Biochemist: A proline, flanked by a tyrosine and a lysine, sits in a loop at this site on the N-terminal domain of the thiol:disulfide interchange protein DsbD from Pseudomonadota. The target's sequence is MDAHSQFNDKDVILKAEEAFALSGFHSENIIKVTWQIAPNHYLYKNSIKVFVNNSLIEHEFISLLNEEIIVDEFFGKSVVLKNTVALQAISSNDNLSNSVIKIAYQGCAEGKYCYPKQLKTI

The 67-residue minibinder starts as MSYLEEVIEELIEEFPEEERKKVLDLLEKKPKYAFEIANALADLIAEGKSPEEIVEKAIKYVEKKEQ

Structure prediction before any mutation:
């Protein structure tokens, strides 16, 4: 590894919002969330959580997942997701217009570094 | 400021000023644990804890990591 290559890697460090570009919306009782995951980045599948008014609700993936199994020192054996990920969550509340909806997720730049847990309000 | 500092400041943006200061003081005194601080804050905020409880628990979490 030369100094020029290492310098370029540091200059292209993506912020979490760039590495895991999240789009979310809700209508009635349905929440939909999509990530566009940058090349050489991944999300931990089990880190993905949907909260409505601070209560965890179940979600289901509605896209074909690019899953891989990895083993690392932080979480051991884990399933990670790459490329595009889409999920849906259905709330028992029939109208979410006055609800606070938060999405939790965590991911890494493969072989380089991991981001702290992200919490985004949609 | 560093990336982790930006993340932490965003997480606590809506906290009362006193609680924000305590988090930033913790980060200044224990910069090696910025990653762990950010993770603890995210979890506790998601659980709907009060800012006061979040700060107390975040400090205890970092103290445990040093042991």
């Amino acid at each position: 590894m030369d100094a020029h290559s290492q310098f370029n890697d540091k200059d292209v460090i993506l912020k979490a919002e760039e590495a895991f570009a999240l789009s979310g919306f809700h209508s009635e009782n349905i929440i939909k969330v999509t990530w566009q995951i940058a090349p050489n980045h991944y999300l931990y599948k089990n880190s993905i959580k949907v909260f409505v008014n601070n209560s965890l609700i179940e979600h289901e993936f509605i896209s074909l997942l690019n899953e891989e199994i990895i083993v690392d020192e932080f979480f051991g054996k884990s399933v990670v997701l790459k490329n595009t990920v889409a999920l849906q969550a259905i709330s028992s509340n029939d109208n979410l217009s006055n609800s606070v909806i938060k999405i939790a997720y965590q991911g890494c730049a493969e072989g380089k570094y991991c981001y702290p847990k992200q919490l985004k309000t949609i | 400021m560093s990336y982790l500092e930006e993340v932490i400041e965003e997480l606590i943006e809506e906290f009362p000023e006193e609680e924000r200061k305590k988090v930033l003081d913790l980060l200044e005194k224990k910069p090696k644990y910025a990653f762990e601080i950010a993770n603890a804050l995210a979890d506790l905020i998601a659980e709907g804890k009060s800012p006061e409880e979040i700060v107390e628990k975040a400090i205890k979490y970092v103290e445990k990591k040093e042991q």

How does it sit?

Structural biologist: All structures here are models, and every effect on binding is predicted, not measured. The binder's first and third helices meet the target's loop at Y115, P116 and K117, and the third continues toward the target's F51 and L119.

Biochemist: The first step is D43G in the binder's third helix. What happens?

Structural biologist: It is expected to hurt badly. D43 lies against the target's K117 and forms a salt bridge with it, whereas the glycine variant has no reliable docked arrangement. Glycine removes the charge and favors helices less, and either could matter.

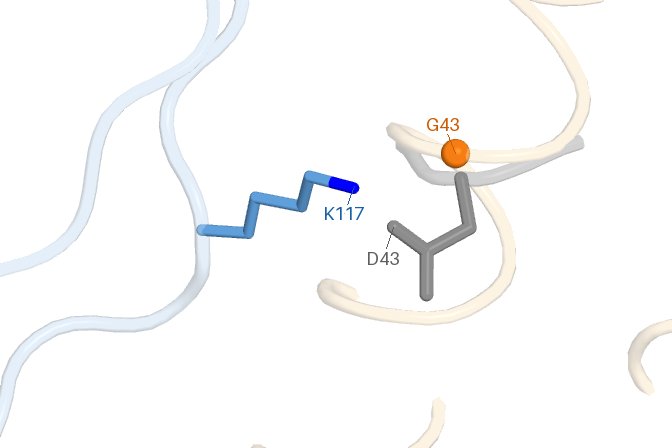
D43G beside the target's K117, with the old side chain gray, the new one orange and target residues blue. The close-ups each come from a single predicted structure, whose polar contacts are dashed; the description keeps to bonds found in a majority of the models.

Biochemist: And E47I, further along that helix?

Structural biologist: That is expected to help, and it joins the best design so far. The glutamate only grazes the target's N54, while isoleucine brushes both N54 and F51. The backbone hydrogen bonds of binder I45 and A46 switch from N54 to the target's K102, and binder V7 leaves P116. A nonpolar side chain probably suits the neighborhood of F51, though the shifted bonds may contribute.

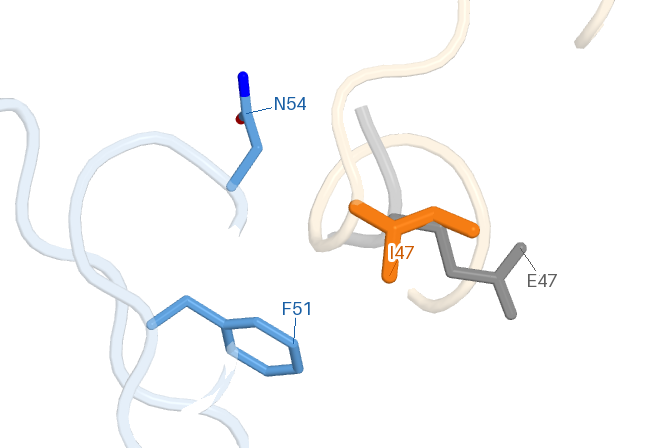
E47I with the target's F51 and N54.

Biochemist: What does D43P do?

Structural biologist: A large loss in binding is expected. The aspartate's salt bridge to the target's K117 goes, and the modelled placement becomes uncertain. Proline has no charge and no backbone NH, so it may also disrupt the helix.

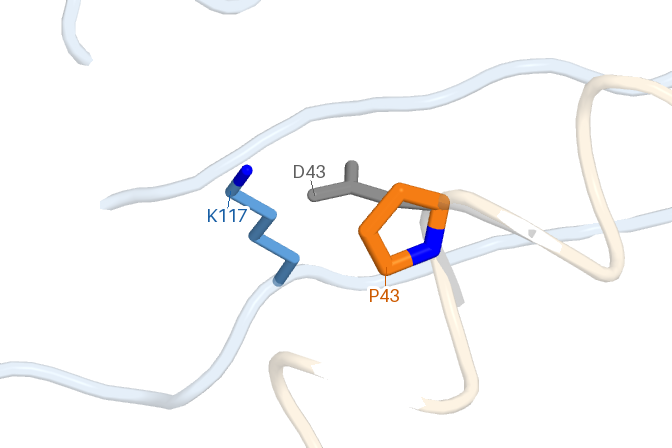
D43P overlaid on the earlier pose, beside the target's K117.

Biochemist: How about M1K/A42V together?

Structural biologist: The pair is expected to help, and both replacements are carried forward. Binder position 1, in a loop, has no lasting target contact with either residue. In the third helix, A42 rests on the target's K117, and valine reaches L119 as well. That added nonpolar contact is a plausible cause, but neither replacement is tested alone.

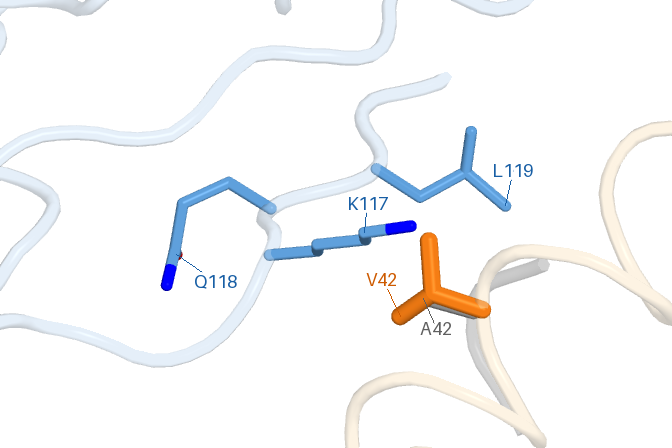
A42V with the target's K117, Q118 and L119.

Biochemist: What about D43N?

Structural biologist: Expect it to hurt severely. Asparagine is close to aspartate in size and shape but cannot form the salt bridge with the target's K117, and no dependable pose emerges. This points to the charge as the feature that the glycine and proline variants also lack.

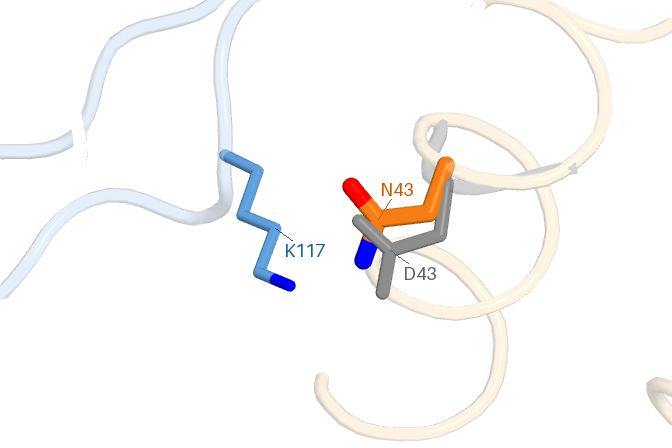
D43N overlaid on the earlier pose, beside the target's K117.

Biochemist: Where does F35K lead?

Structural biologist: To a steep drop in predicted binding. The binder's F35, in the third helix, covers the target's C114, Y115 and P116, while the lysine variant cannot be placed with confidence. A flexible, charged chain is probably a poor substitute for a broad ring on this largely nonpolar patch.

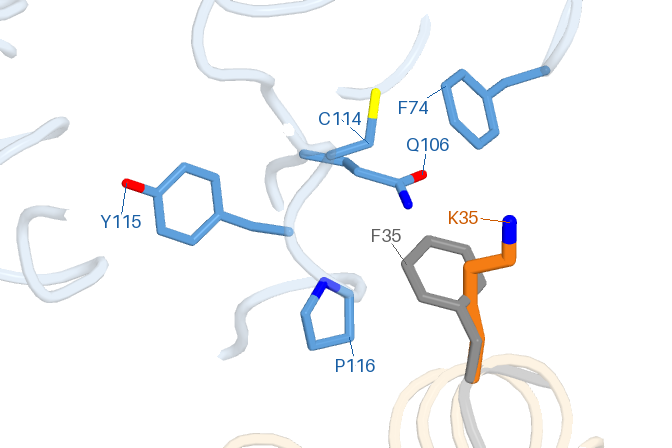
F35K overlaid on the earlier pose, with the target's F74, Q106, C114, Y115 and P116.

Biochemist: And A46S?

Structural biologist: It is expected to hurt. Like alanine, serine sits against the target's F51 and L119 and keeps the backbone hydrogen bond to K102. The contacts therefore don't explain the loss, though a hydroxyl may be unwelcome between two hydrophobic side chains.

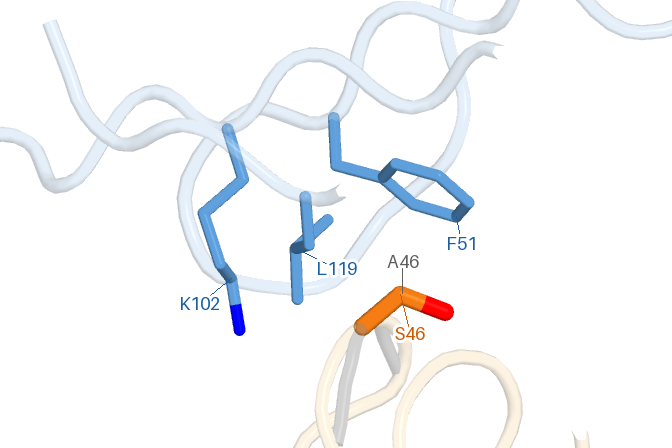
A46S with the target's F51, K102 and L119.

Biochemist: How does A38M fare?

Structural biologist: This replacement is expected to do great harm. The binder's A38, also in the third helix, nestles against the target's P116, and methionine leaves the docking unresolved. I infer that there is too little room for the longer side chain.

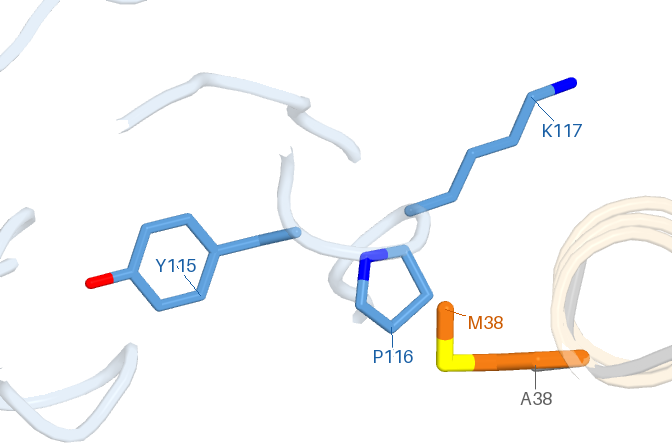
A38M overlaid on the earlier pose, with the target's Y115, P116 and K117.

Biochemist: What comes of V42L/D43E?

Structural biologist: Together they are expected to hurt greatly. Binder V42 touches the target's K117 and L119, and D43 pairs with K117, but the variant yields no trustworthy pose. Each replacement keeps its chemistry and adds a carbon, suggesting a fit sensitive to length, though either could be responsible.

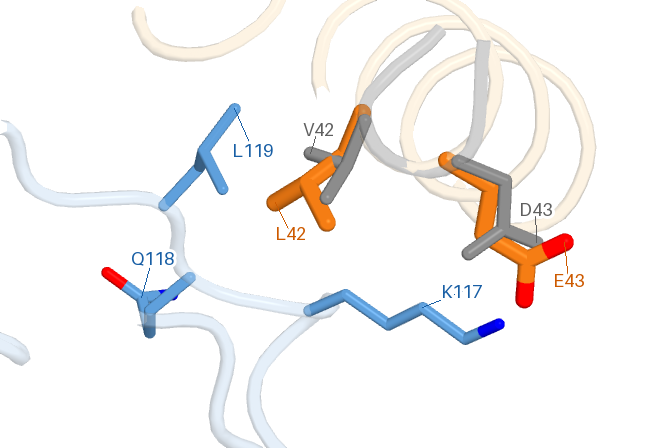
V42L/D43E overlaid on the earlier pose, with the target's K117, Q118 and L119.

Biochemist: What is the effect of I47D?

Structural biologist: Predicted binding falls sharply. In the best design so far, I47 has settled against the target's F51, whereas aspartate only skims N54. The backbone bonds of binder I45 and A46 revert from K102 to N54. Both acidic residues tried at position 47 give that arrangement, which supports a preference for a nonpolar side chain.

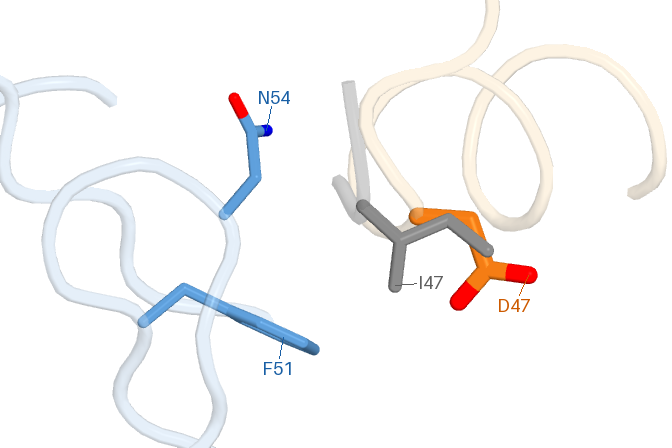
I47D with the target's F51 and N54.

Biochemist: Over in the first helix, what about L4R?

Structural biologist: That step is expected to hurt. Leucine leans on the target's P116, while arginine instead forms a hydrogen bond to the backbone of C114, and binder V7 regains contact with P116. Apparently these gains don't repay the loss of leucine's hydrophobic cover.

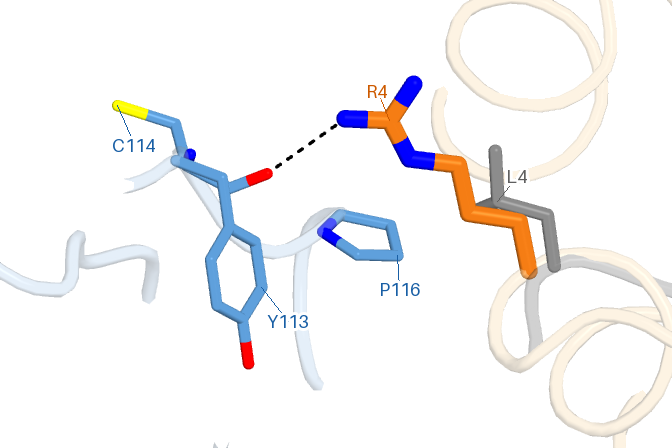
L4R with the target's Y113, C114 and P116.

Biochemist: And I45F in the third helix?

Structural biologist: The expected damage is large. Phenylalanine preserves the backbone hydrogen bond to the target's K102 but loses isoleucine's packing against L119. Both residues are hydrophobic, so shape seems to be the issue.

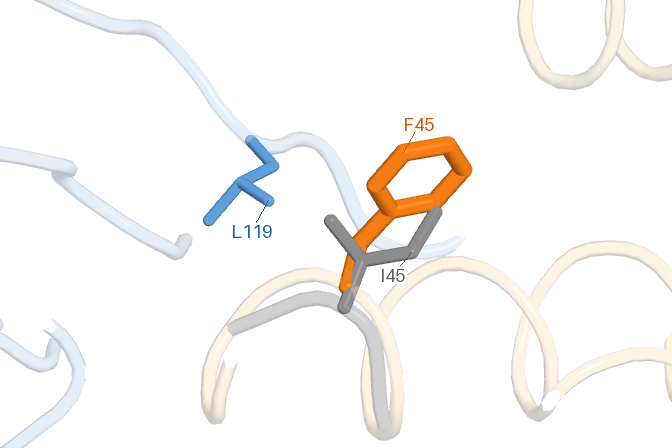
I45F beside the target's L119.

Biochemist: How do F35N/I47F do as a pair?

Structural biologist: They are expected to hurt a great deal. Asparagine at binder position 35 keeps the target's P116 but gives up C114 and Y115. Phenylalanine at 47 still meets F51, and binder Y3 recovers a hydrogen bond to the target's A16 backbone that it has in the starting design. Given F35K, I suspect the missing ring at 35, but I47F is never isolated.

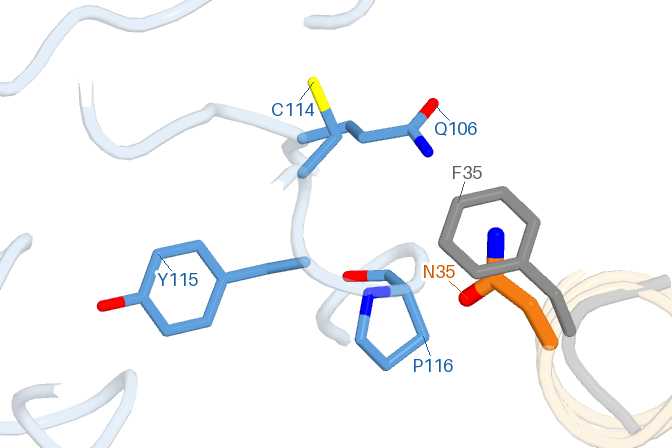
F35N with the target's Q106, C114, Y115 and P116.

Biochemist: What follows from Y3K?

Structural biologist: Much weaker binding is predicted. This first-helix tyrosine lies against the target's Y115, whereas lysine makes only glancing contact with I13, L14 and Y113. Binder F35 also slips off C114, so the tyrosine may help seat this whole end of the interface.

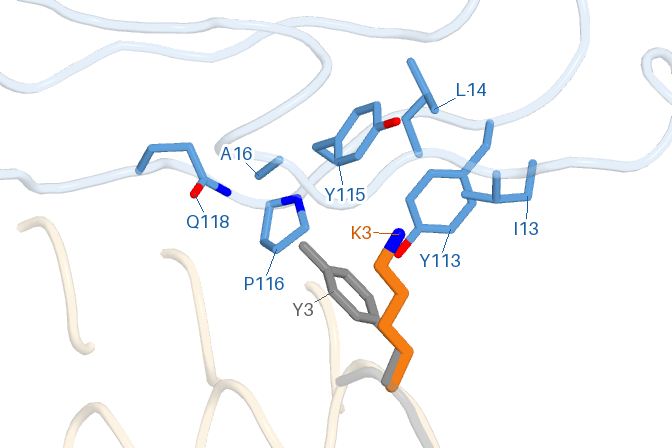
Y3K with the target's I13, L14, A16, Y113, Y115, P116 and Q118.

Biochemist: And A46V?

Structural biologist: It is expected to hurt. Valine still contacts the target's F51 and L119, but binder positions 45 and 46 both lose their backbone bonds to K102. Its branching may push the helix away. Together with the serine result, this suggests a spot suited to something both small and nonpolar.

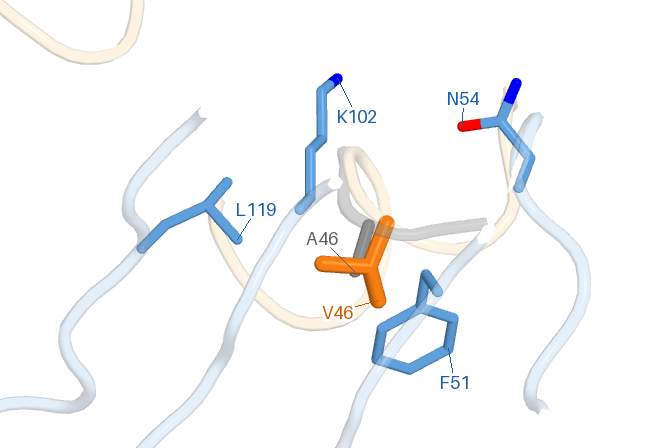
A46V with the target's F51, N54, K102 and L119.

Biochemist: What does V42S bring?

Structural biologist: A heavy expected loss. Valine spans the target's K117 and L119, and with serine the model finds no convincing placement. A small polar group probably cannot replace valine's contact with the leucine and the lysine's hydrocarbon stem.

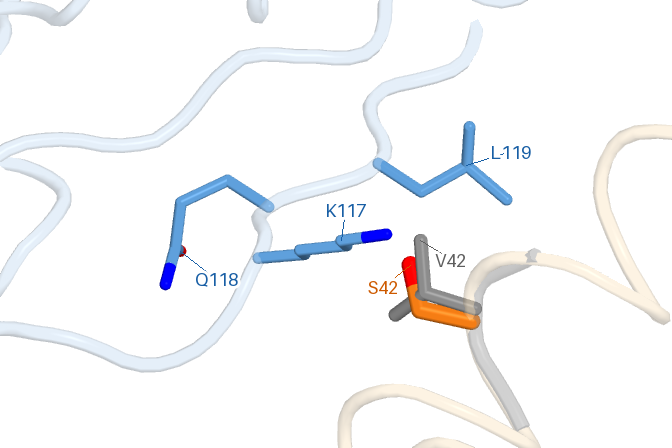
V42S overlaid on the earlier pose, with the target's K117, Q118 and L119.

Biochemist: How about L4T/D43V?

Structural biologist: That combination is expected to hurt severely. It replaces the leucine on the target's P116 and the aspartate paired with K117, and the pose becomes unreliable. Losing the charge could suffice, judging by the single replacements at 43, but threonine's share is unknown.

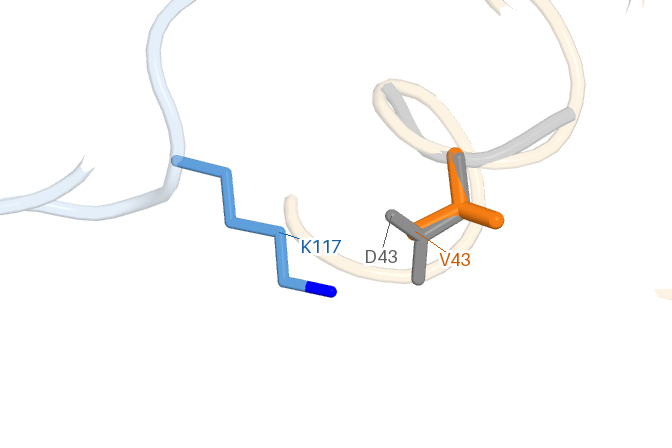
D43V overlaid on the earlier pose, beside the target's K117.

Biochemist: And A40L in the third helix?

Structural biologist: This one is expected to help, and it enters the best design so far. Neither alanine nor leucine makes a persistent target contact, so the interface offers no explanation. Leucine might improve the binder's internal packing, but that is conjecture.

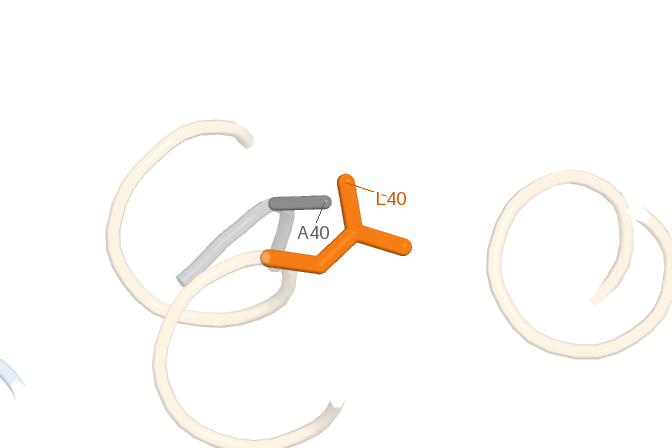
A40L, with no target residue near enough to be drawn.

Biochemist: What happens with A46Q/G48T?

Structural biologist: Expect a large setback. Binder A46 fits against the target's F51 and L119 and bonds through its backbone to K102, while G48, in the following loop, lightly touches N54 and K102. The variant has no credible pose. Glutamine may crowd the site, or threonine may restrict the loop, and the two cannot be separated.

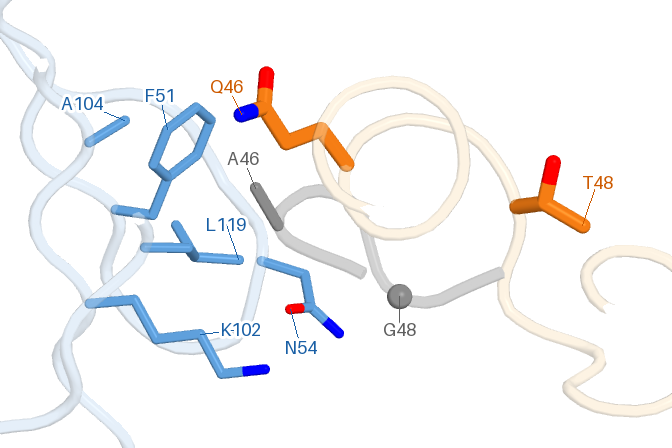
A46Q/G48T overlaid on the earlier pose, with the target's F51, N54, K102, A104 and L119.

Biochemist: Which design comes out best overall?

Structural biologist: The one carrying M1K/A40L/A42V/E47I, which has a confidently modelled interface and is predicted to bind far better than the start. Its sequence is KSYLEEVIEELIEEFPEEERKKVLDLLEKKPKYAFEIANLLVDLIAIGKSPEEIVEKAIKYVEKKEQ

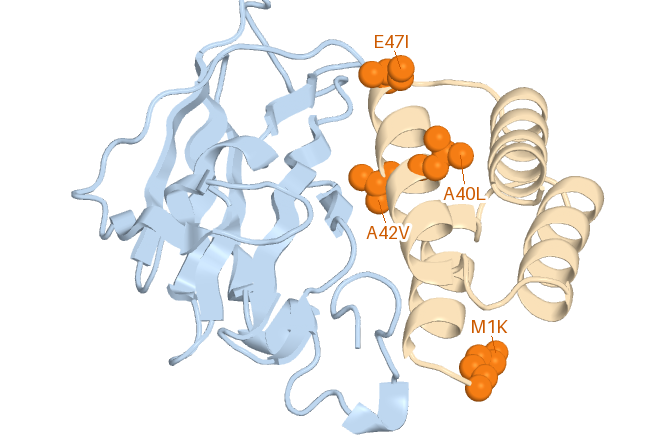
The whole final complex, with the target pale blue, the binder pale orange and side chains that differ from the start as orange spheres.

Biochemist: So what does this target want from a binder?

Structural biologist: The predictions favor aromatic and hydrophobic cover around the target's C114, Y115 and P116, supplied by binder Y3, L4 and F35, with a small alanine at 38. In the final model, Y3 lies against the target's F7 and D9 and bonds to the A16 backbone. At the target's K117, they favor aspartate at binder position 43, alongside N39, which bonds to the lysine's backbone but is never varied.

Toward the target's F51 and L119, they favor closely fitted nonpolar residues: binder V42, I45, A46 and I47, with the backbone at 45 and 46 free to bond to K102. Leucine at 40 is favored too, away from the interface. They argue against losing the charge at 43, putting positive charges at 3, 4 or 35, using serine at 42 or 46, placing an acid at 47, or adding bulk at 38, 45 or 46.